Mutational series of a nanobody against a BrnT family toxin

The target was a bacterial BrnT family toxin.

Target sequence: MRITFDPTKRDKTLSERGLDFDDAALIFAGVTLEVEDTRKDYDEMRVICYGLLEGRMIVVGYTPRGADRHVFSMRKANEREQKRIAPLLKV

Starting nanobody (VHH) sequence, numbered sequentially rather than by an antibody scheme: EVQLLESGGGEVQPGGSLRLSCAASGFTLSDYFMSWYRQAPGKQREWVSTILLDGSTFYAESVKGRFTISRDNAKNTLYLQMSSLRAEDTAVYYCAKGRKGVASNNPNLPEYWGQGTLVTVKP

Predicted structure:
Amino acid sequence: MRITFDPTKRDKTLSERGLDFDDAALIFAGVTLEVEDTRKDYDEMRVICYGLLEGRMIVVGYTPRGADRHVFSMRKANEREQKRIAPLLKV
Amino acid sequence: EVQLLESGGGEVQPGGSLRLSCAASGFTLSDYFMSWYRQAPGKQREWVSTILLDGSTFYAESVKGRFTISRDNAKNTLYLQMSSLRAEDTAVYYCAKGRKGVASNNPNLPEYWGQGTLVTVKP
Repeated sequence: MRITFDPTKRDKTLSERGLDFDDAALIFAGVTLEVEDTRKDYDEMRVICYGLLEGRMIVVGYTPRGADRHVFSMRKANEREQKRIAPLLKV
Repeated sequence: EVQLLESGGGEVQPGGSLRLSCAASGFTLSDYFMSWYRQAPGKQREWVSTILLDGSTFYAESVKGRFTISRDNAKNTLYLQMSSLRAEDTAVYYCAKGRKGVASNNPNLPEYWGQGTLVTVKP
């Protein structure tokens, strides 16, 4: 599986949030929960992926592109998401 | 009534191929992220592959390049084309359906499972 992203957006997210889009691969390799983002009528399908990076719950936004994931967002999960999603990530 | 019925398993030699089918009823298969899982004797059920709504496909590293997930929406059927089979691929294979718009590689999350179809790769 290959990850792609906009380098400018990757650099901005790393600078502002301390989260590196390259690390999304580690998140995708672990236990995840993925939800289709239907909040808008997007030009492409968007997926919200909940997973763990170094024990923290991280939310990754990506657009599937065949066998690749194009990452456009990474952020820490908020408290509501952590409460709701944490039980679903335990194997 | 949601039902999933797997078929196509059997015995093959190493390097062989099989195509598994999962006939779905009671729901429209293309409205859901659909997955294959497998369970070897004495092991936990593990994720194999998922197909997303737009037809994008993802695979566990252990099967990448050898297995192809696909679907036929007119037949409401999910497929797993397996090639270059190895002894470690011996398992019962299950198709799985979760809630609408949700996918996971956690085997505890799917809502519905088929009965499974056995694939045996002779040593």

All structures and outcomes below were predicted by computation, and none was tested experimentally.

Design 1 made the mutation L53I in CDR2 and, with the starting sequence as the baseline, was predicted to be better. The binder's leucine had only grazed target E36 and M45, whereas isoleucine packed against M45. Elsewhere, binder F58 lost its packing with target Y62. Isoleucine branches closer to the backbone than leucine, which may have put its hydrophobic surface within easier reach of the methionine. L53I was carried forward.

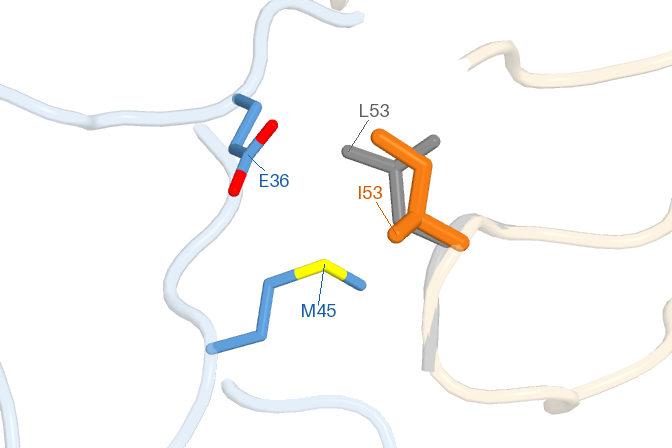
L53I beside target E36 and M45, with the old side chain in gray, the new one in orange and target residues in blue. The close-ups each come from a single predicted structure, whose polar contacts are dashed; the text goes by what most predictions agree on, which may be fewer bonds.

Design 2, F58Y in CDR2, amounted to a neutral change in the predictions. The binder's phenylalanine had rested against target R69, and tyrosine did the same. An aromatic ring offers a flat face to an arginine side chain, so the ring was probably the useful part, with the added hydroxyl bringing no evident gain. The baseline kept F58.

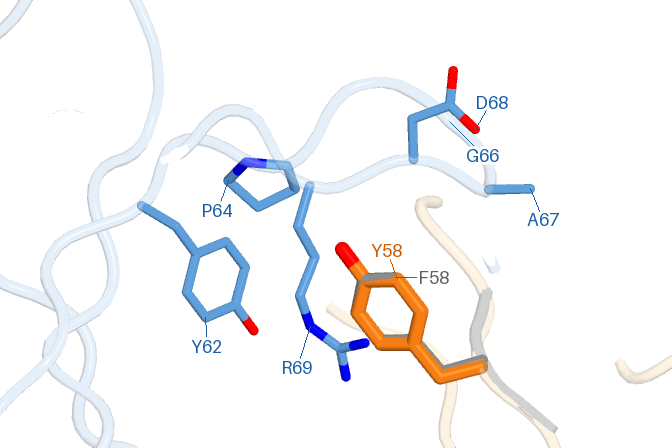
F58Y among target Y62, P64, A67, D68 and R69.

For design 3, N108Y in CDR3, the predicted strength of binding fell sharply. Binder N108 had made only glancing contact with target K90 and V91, and the variant could not be placed on the target with confidence. Such light contacts did not explain so large a loss. The ring may have lacked room, or asparagine may have helped shape the loop. N108 was retained.

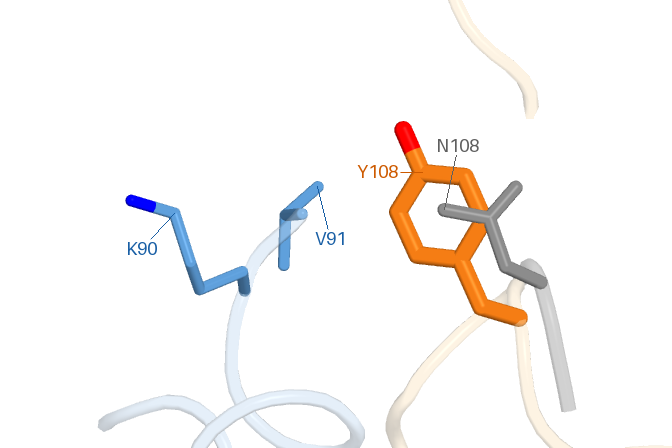
N108Y laid onto the baseline pose, near target K90 and V91.

Design 4 was A103V in CDR3, and the prediction was, in short, far worse. The backbone of binder A103 had hydrogen-bonded to the backbone of E34, in a target strand. With valine, no reliable binding arrangement emerged. Valine has the same backbone groups, so its branched side chain presumably hindered the close approach that this pairing needs. The mutation was dropped.

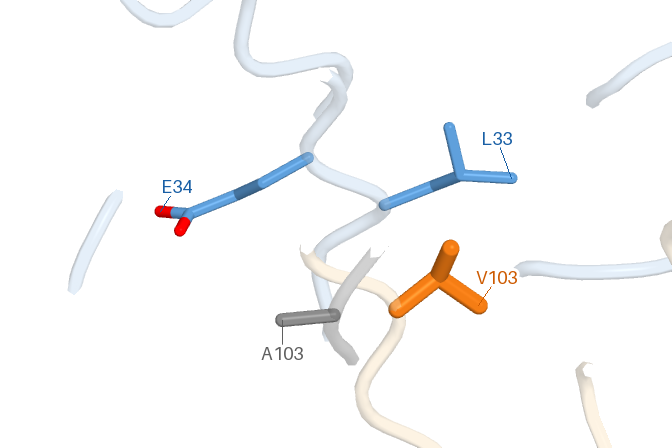
A103V next to target L33 and E34.

As a variant of the baseline, design 5, S56I in CDR2, was predicted to be a much weaker binder. Binder S56 had sat against G66, in a target loop, and hydrogen-bonded to its backbone. The isoleucine variant gave no dependable model of the complex. A small polar side chain suits the exposed backbone around a glycine, and isoleucine probably added unwelcome bulk as well as removing the hydroxyl. S56 stayed.

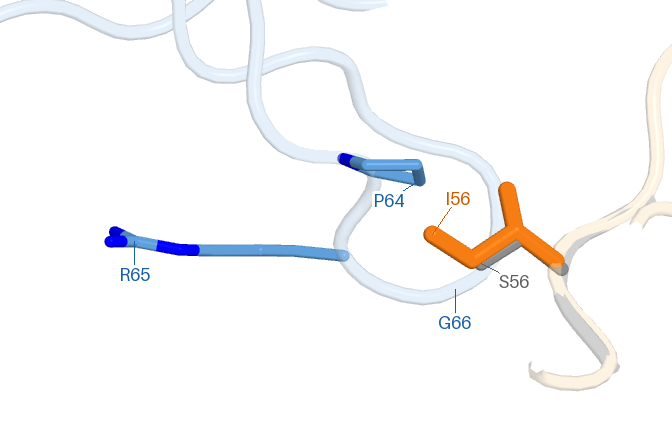
S56I overlaid on the baseline pose, with target P64, R65 and G66.

Design 6 carried F58E, and its computed binding outlook was strongly negative. The binder's ring had packed against target R69, while the position of the glutamate variant on the target was uncertain. A salt bridge to the arginine might have seemed plausible, but nothing in the prediction supported one. Given that tyrosine was tolerated, the site appeared to favor an aromatic surface over an opposite charge. The baseline was unchanged.

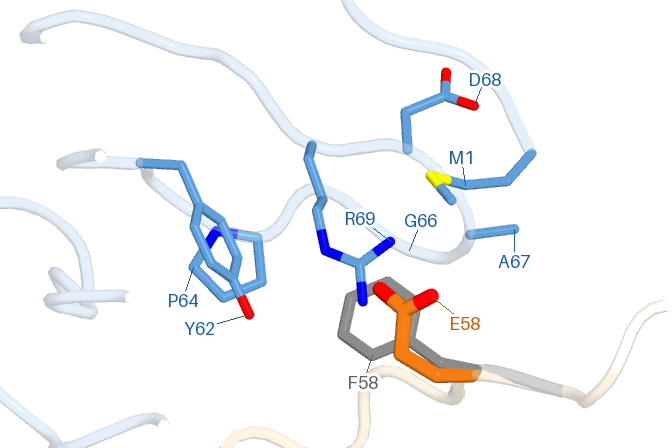
F58E on the baseline pose, among target M1, Y62, P64, A67, D68 and R69.

Design 7 set S104P, in CDR3, against the baseline and was predicted to be far worse. Binder S104 had hydrogen-bonded to the backbone of target T32 and packed against target L33. No trustworthy complex was obtained with proline. Proline lacks both the hydroxyl and a backbone NH, and its ring restricts the chain, so it probably disturbed the fit of CDR3 along the target strand. Serine was kept.

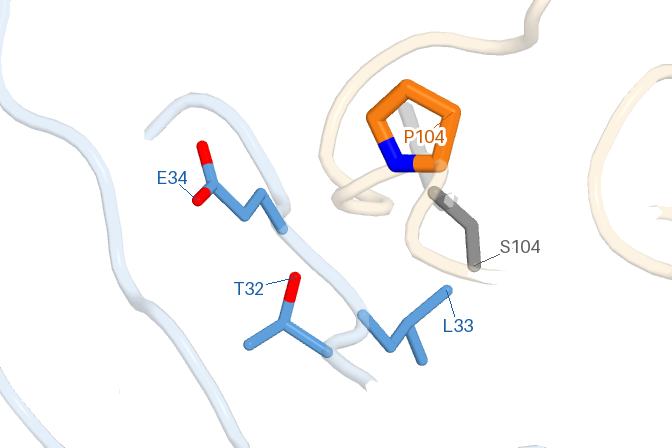
S104P superimposed on the baseline pose, alongside target T32, L33 and E34.

Design 8, V102K in CDR3, came out as a large predicted setback. Binder V102 had only brushed target L33, E34 and V35, yet the lysine variant found no convincing placement. The direct contacts offered little explanation. Valine favors an extended backbone, so it may have supported the strand pairing on either side of it, while a long charged side chain may have sat poorly near the target's hydrophobic L33 and V35. V102 remained.

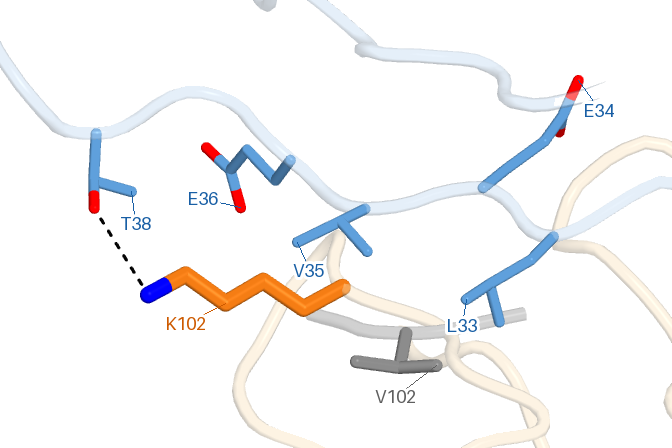
V102K beside target L33, E34, V35, E36 and T38.

For design 9, S56Q+P107E, the expected strength of binding dropped steeply. In the baseline, binder S56 had packed against target G66 and hydrogen-bonded to its backbone, while binder P107 in CDR3 had lightly touched target V91. The double mutant's contacts could not be assigned with confidence. Glutamine may have been too large for the serine's site, as suspected for isoleucine, and losing proline may have loosened CDR3. The two effects could not be separated, and neither mutation was kept.

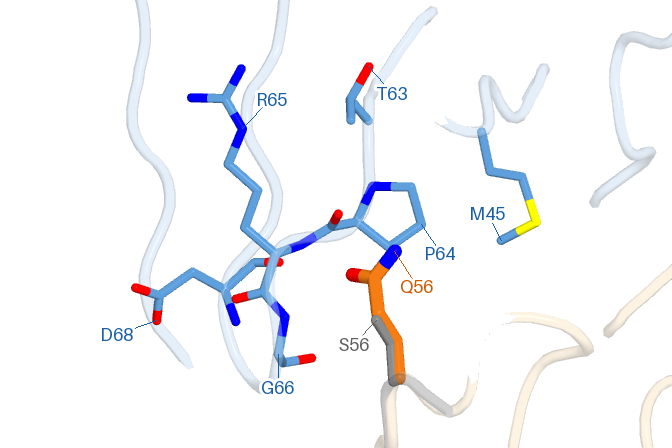
S56Q laid onto the baseline pose, near target M45, P64, R65 and G66.

Design 10 was L109D in CDR3, and the modelled outcome was, put briefly, much worse. Binder L109 had packed against L88, in a target helix, and the aspartate variant had no well-defined bound position. Replacing a leucine-to-leucine contact with a short charged group likely removed hydrophobic packing and made it costly to exclude water there. The baseline kept L109.

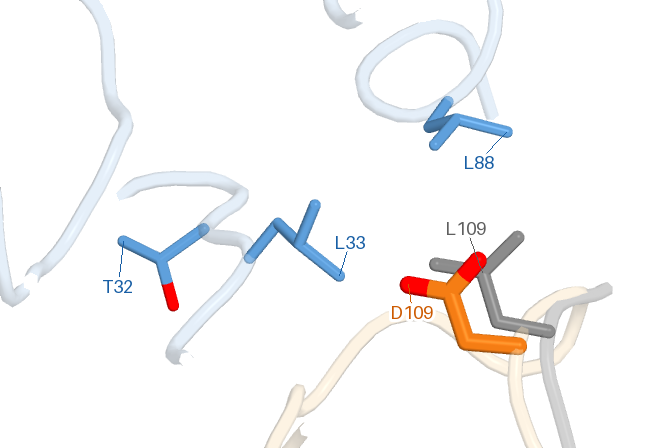
L109D overlaid on the baseline pose, with target T32, L33 and L88.

Relative to the baseline, design 11, L52Y in CDR2, was predicted to be a stronger binder. The binder's leucine had packed against target M45 and P64. Tyrosine preserved that packing and added hydrogen bonds to target E34, Y62 and R69, while binder F58 gained packing against target P64, A67 and D68. This patch mixed hydrophobic and polar groups, and tyrosine appeared to serve both, with its ring standing in for leucine and its hydroxyl reaching the polar side chains. L52Y joined L53I in the baseline.

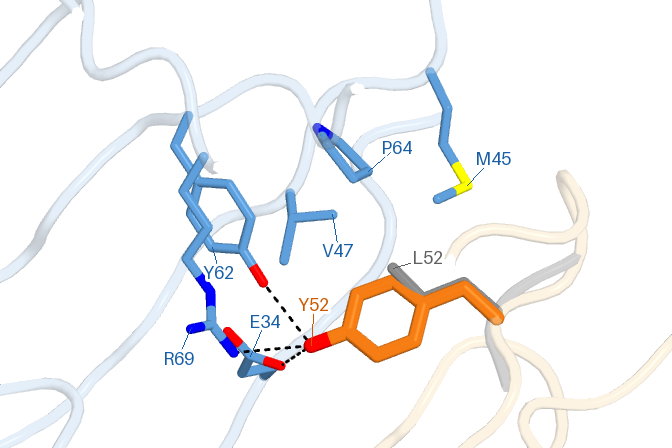
L52Y among target E34, M45, V47, Y62, P64 and R69.

Design 12 combined I53Y+R99Y, and its predicted binding outlook was negative. In the current baseline, binder I53 had only skimmed target E36 and M45, and Y53 packed against both. Binder position 99, in CDR3, made no consistent target contact as either residue. Binder T57 gained a backbone-to-backbone hydrogen bond with target G66, but binder Y52 lost its hydrogen bond to target R69 and binder N106 lost its packing with target V91. The losses may have outweighed the gains, although neither mutation could be blamed individually. Both were set aside.

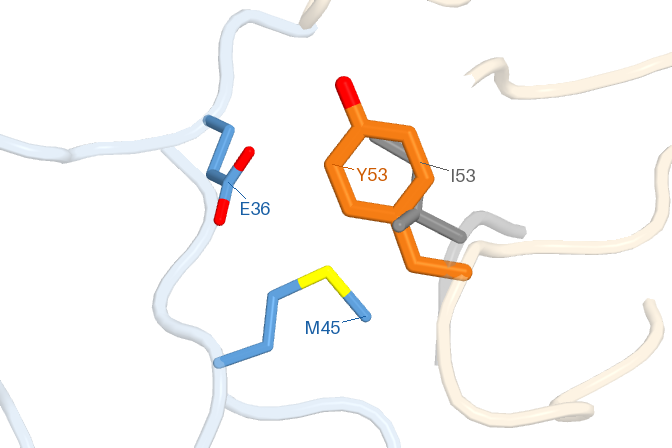
I53Y next to target E36 and M45.

Design 13 compared D54T, in CDR2, with the baseline, and the two were predicted to be about equivalent. Threonine packed against target M45 as the binder's aspartate had. Nearby, binder I53 gained packing with that methionine and binder Y52 lost it. Contact seemed merely to have been redistributed, and removing the negative charge in this way brought no clear benefit. D54T was not adopted.

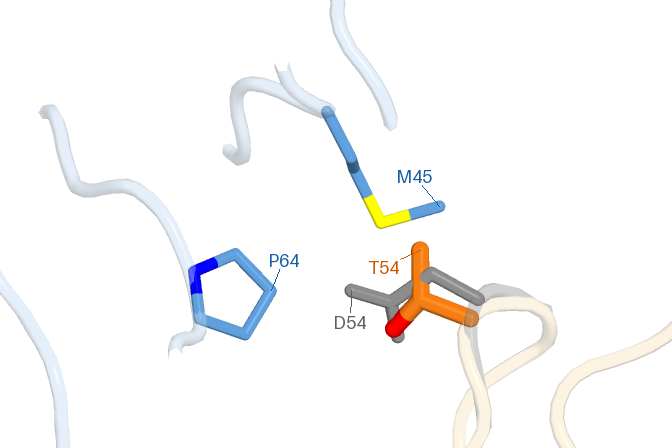
D54T beside target M45 and P64.

Design 14, G101F in CDR3, was a major setback in the predictions. Binder G101 had formed a backbone-to-backbone hydrogen bond with target E36, and the phenylalanine variant could not be positioned reliably. Glycine fits tight spaces and adopts backbone angles that other residues resist, so a large ring could have disrupted the pairing through either crowding or strain. Glycine was retained.

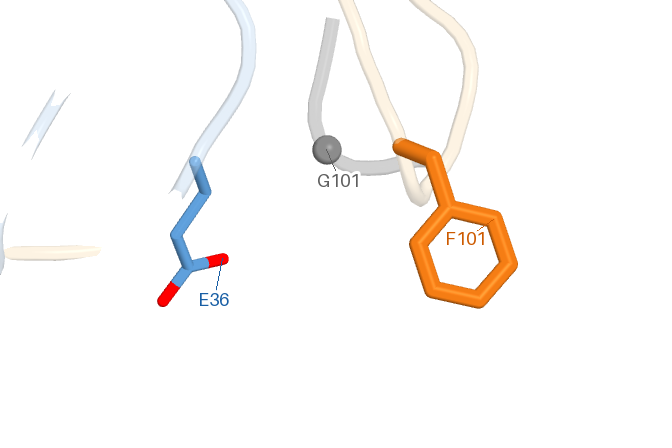
G101F superimposed on the baseline pose, next to target E36.

For design 15, N105Y in CDR3, the computed strength of binding shrank greatly. Binder N105 had hydrogen-bonded to the backbone of target G30 and T32, whereas tyrosine left the binding arrangement unresolved. The short amide of asparagine can both donate and accept hydrogen bonds. Tyrosine holds its hydroxyl much farther out and probably could not meet the same backbone groups. N105 stayed in the baseline.

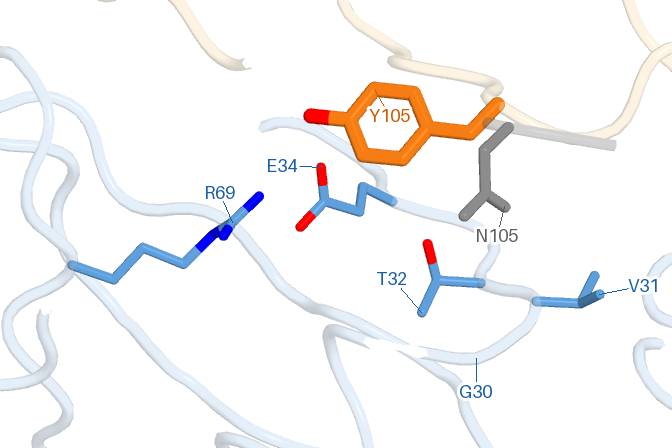
N105Y on the baseline pose, with target G30, V31, T32, E34 and R69.

Design 16 was N106Y in CDR3, and its predicted result was, simply put, far worse. Binder N106 had hydrogen-bonded to the backbone of target L88 and K90 and rested against target V91. The variant yielded no credible model of the complex. A compact amide seemed well matched to the backbone exposed at the end of the target helix, where an aromatic ring was unlikely to reproduce that geometry. The mutation was discarded.

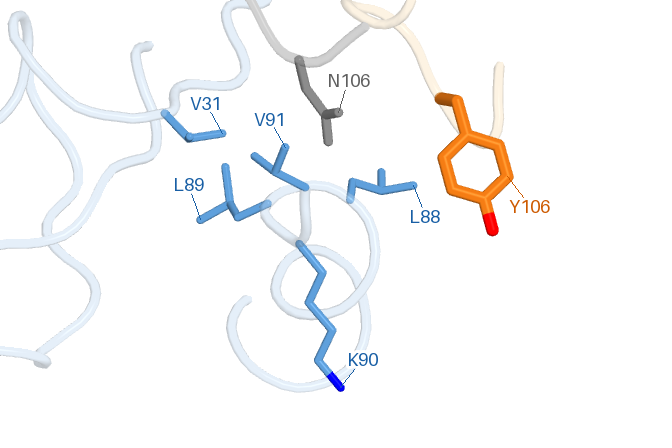
N106Y laid onto the baseline pose, near target V31, L88, L89, K90 and V91.

As a variant of the baseline, design 17, D31S+D54N, was predicted to bind more strongly. Binder position 31, in CDR1, had no persistent target contact before or after. Binder N54 kept the aspartate's packing against target M45 and added a hydrogen bond to the backbone of target P64. Binder S56 also gained packing with P64 and a hydrogen bond to its backbone, and the backbone of binder T57 paired with that of target G66. Binder Y52 gave up its packing with target M45 and its hydrogen bond to target R69.

Unlike aspartate, asparagine has a side chain that can donate a hydrogen bond to a backbone carbonyl, and it reaches farther than the threonine that had made little difference. That may have seated CDR2 more closely on the target, but D54N was not examined alone and D31S could have contributed. Both mutations were kept.

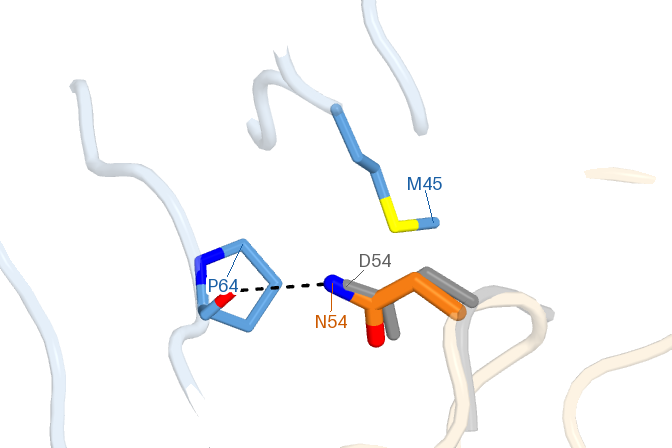
D54N beside target M45 and P64.

The best design overall was design 17, which carried D31S+L52Y+L53I+D54N relative to the start. It ranked far above the starting nanobody in the predictions, and its interface was modelled with confidence.

Final sequence: EVQLLESGGGEVQPGGSLRLSCAASGFTLSSYFMSWYRQAPGKQREWVSTIYINGSTFYAESVKGRFTISRDNAKNTLYLQMSSLRAEDTAVYYCAKGRKGVASNNPNLPEYWGQGTLVTVKP

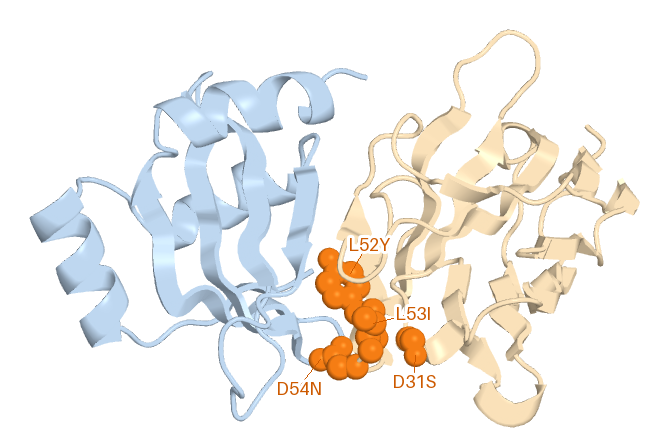
The whole final complex, with the target in pale blue, the binder in pale orange and the side chains that differ from the start as orange spheres.

Taken together, the predictions favored a binder that recognized the target's backbone with compact residues. In CDR3, binder G101 and A103 paired with target E36 and E34, while the short polar side chains of binder S104, N105 and N106 bonded to the target backbone around G30, T32, L88 and K90. Binder L109 supplied a hydrophobic partner for target L88. The predictions also favored keeping binder V102 and N108, so sparse contact was no sign that a position was free to change.

In CDR2, they favored tyrosine at binder position 52 for packing and hydrogen bonding together, isoleucine over leucine at 53, and an aromatic ring at 58 against target R69. Small hydrogen-bond donors, binder N54 and S56, suited the target backbone at P64 and G66, although the evidence for N54 came from a double mutant. The changes they most disfavored were added bulk at binder positions 56, 101, 103, 105, 106 and 108, proline at 104, and charged residues in place of the hydrophobic ones at 58, 102 and 109.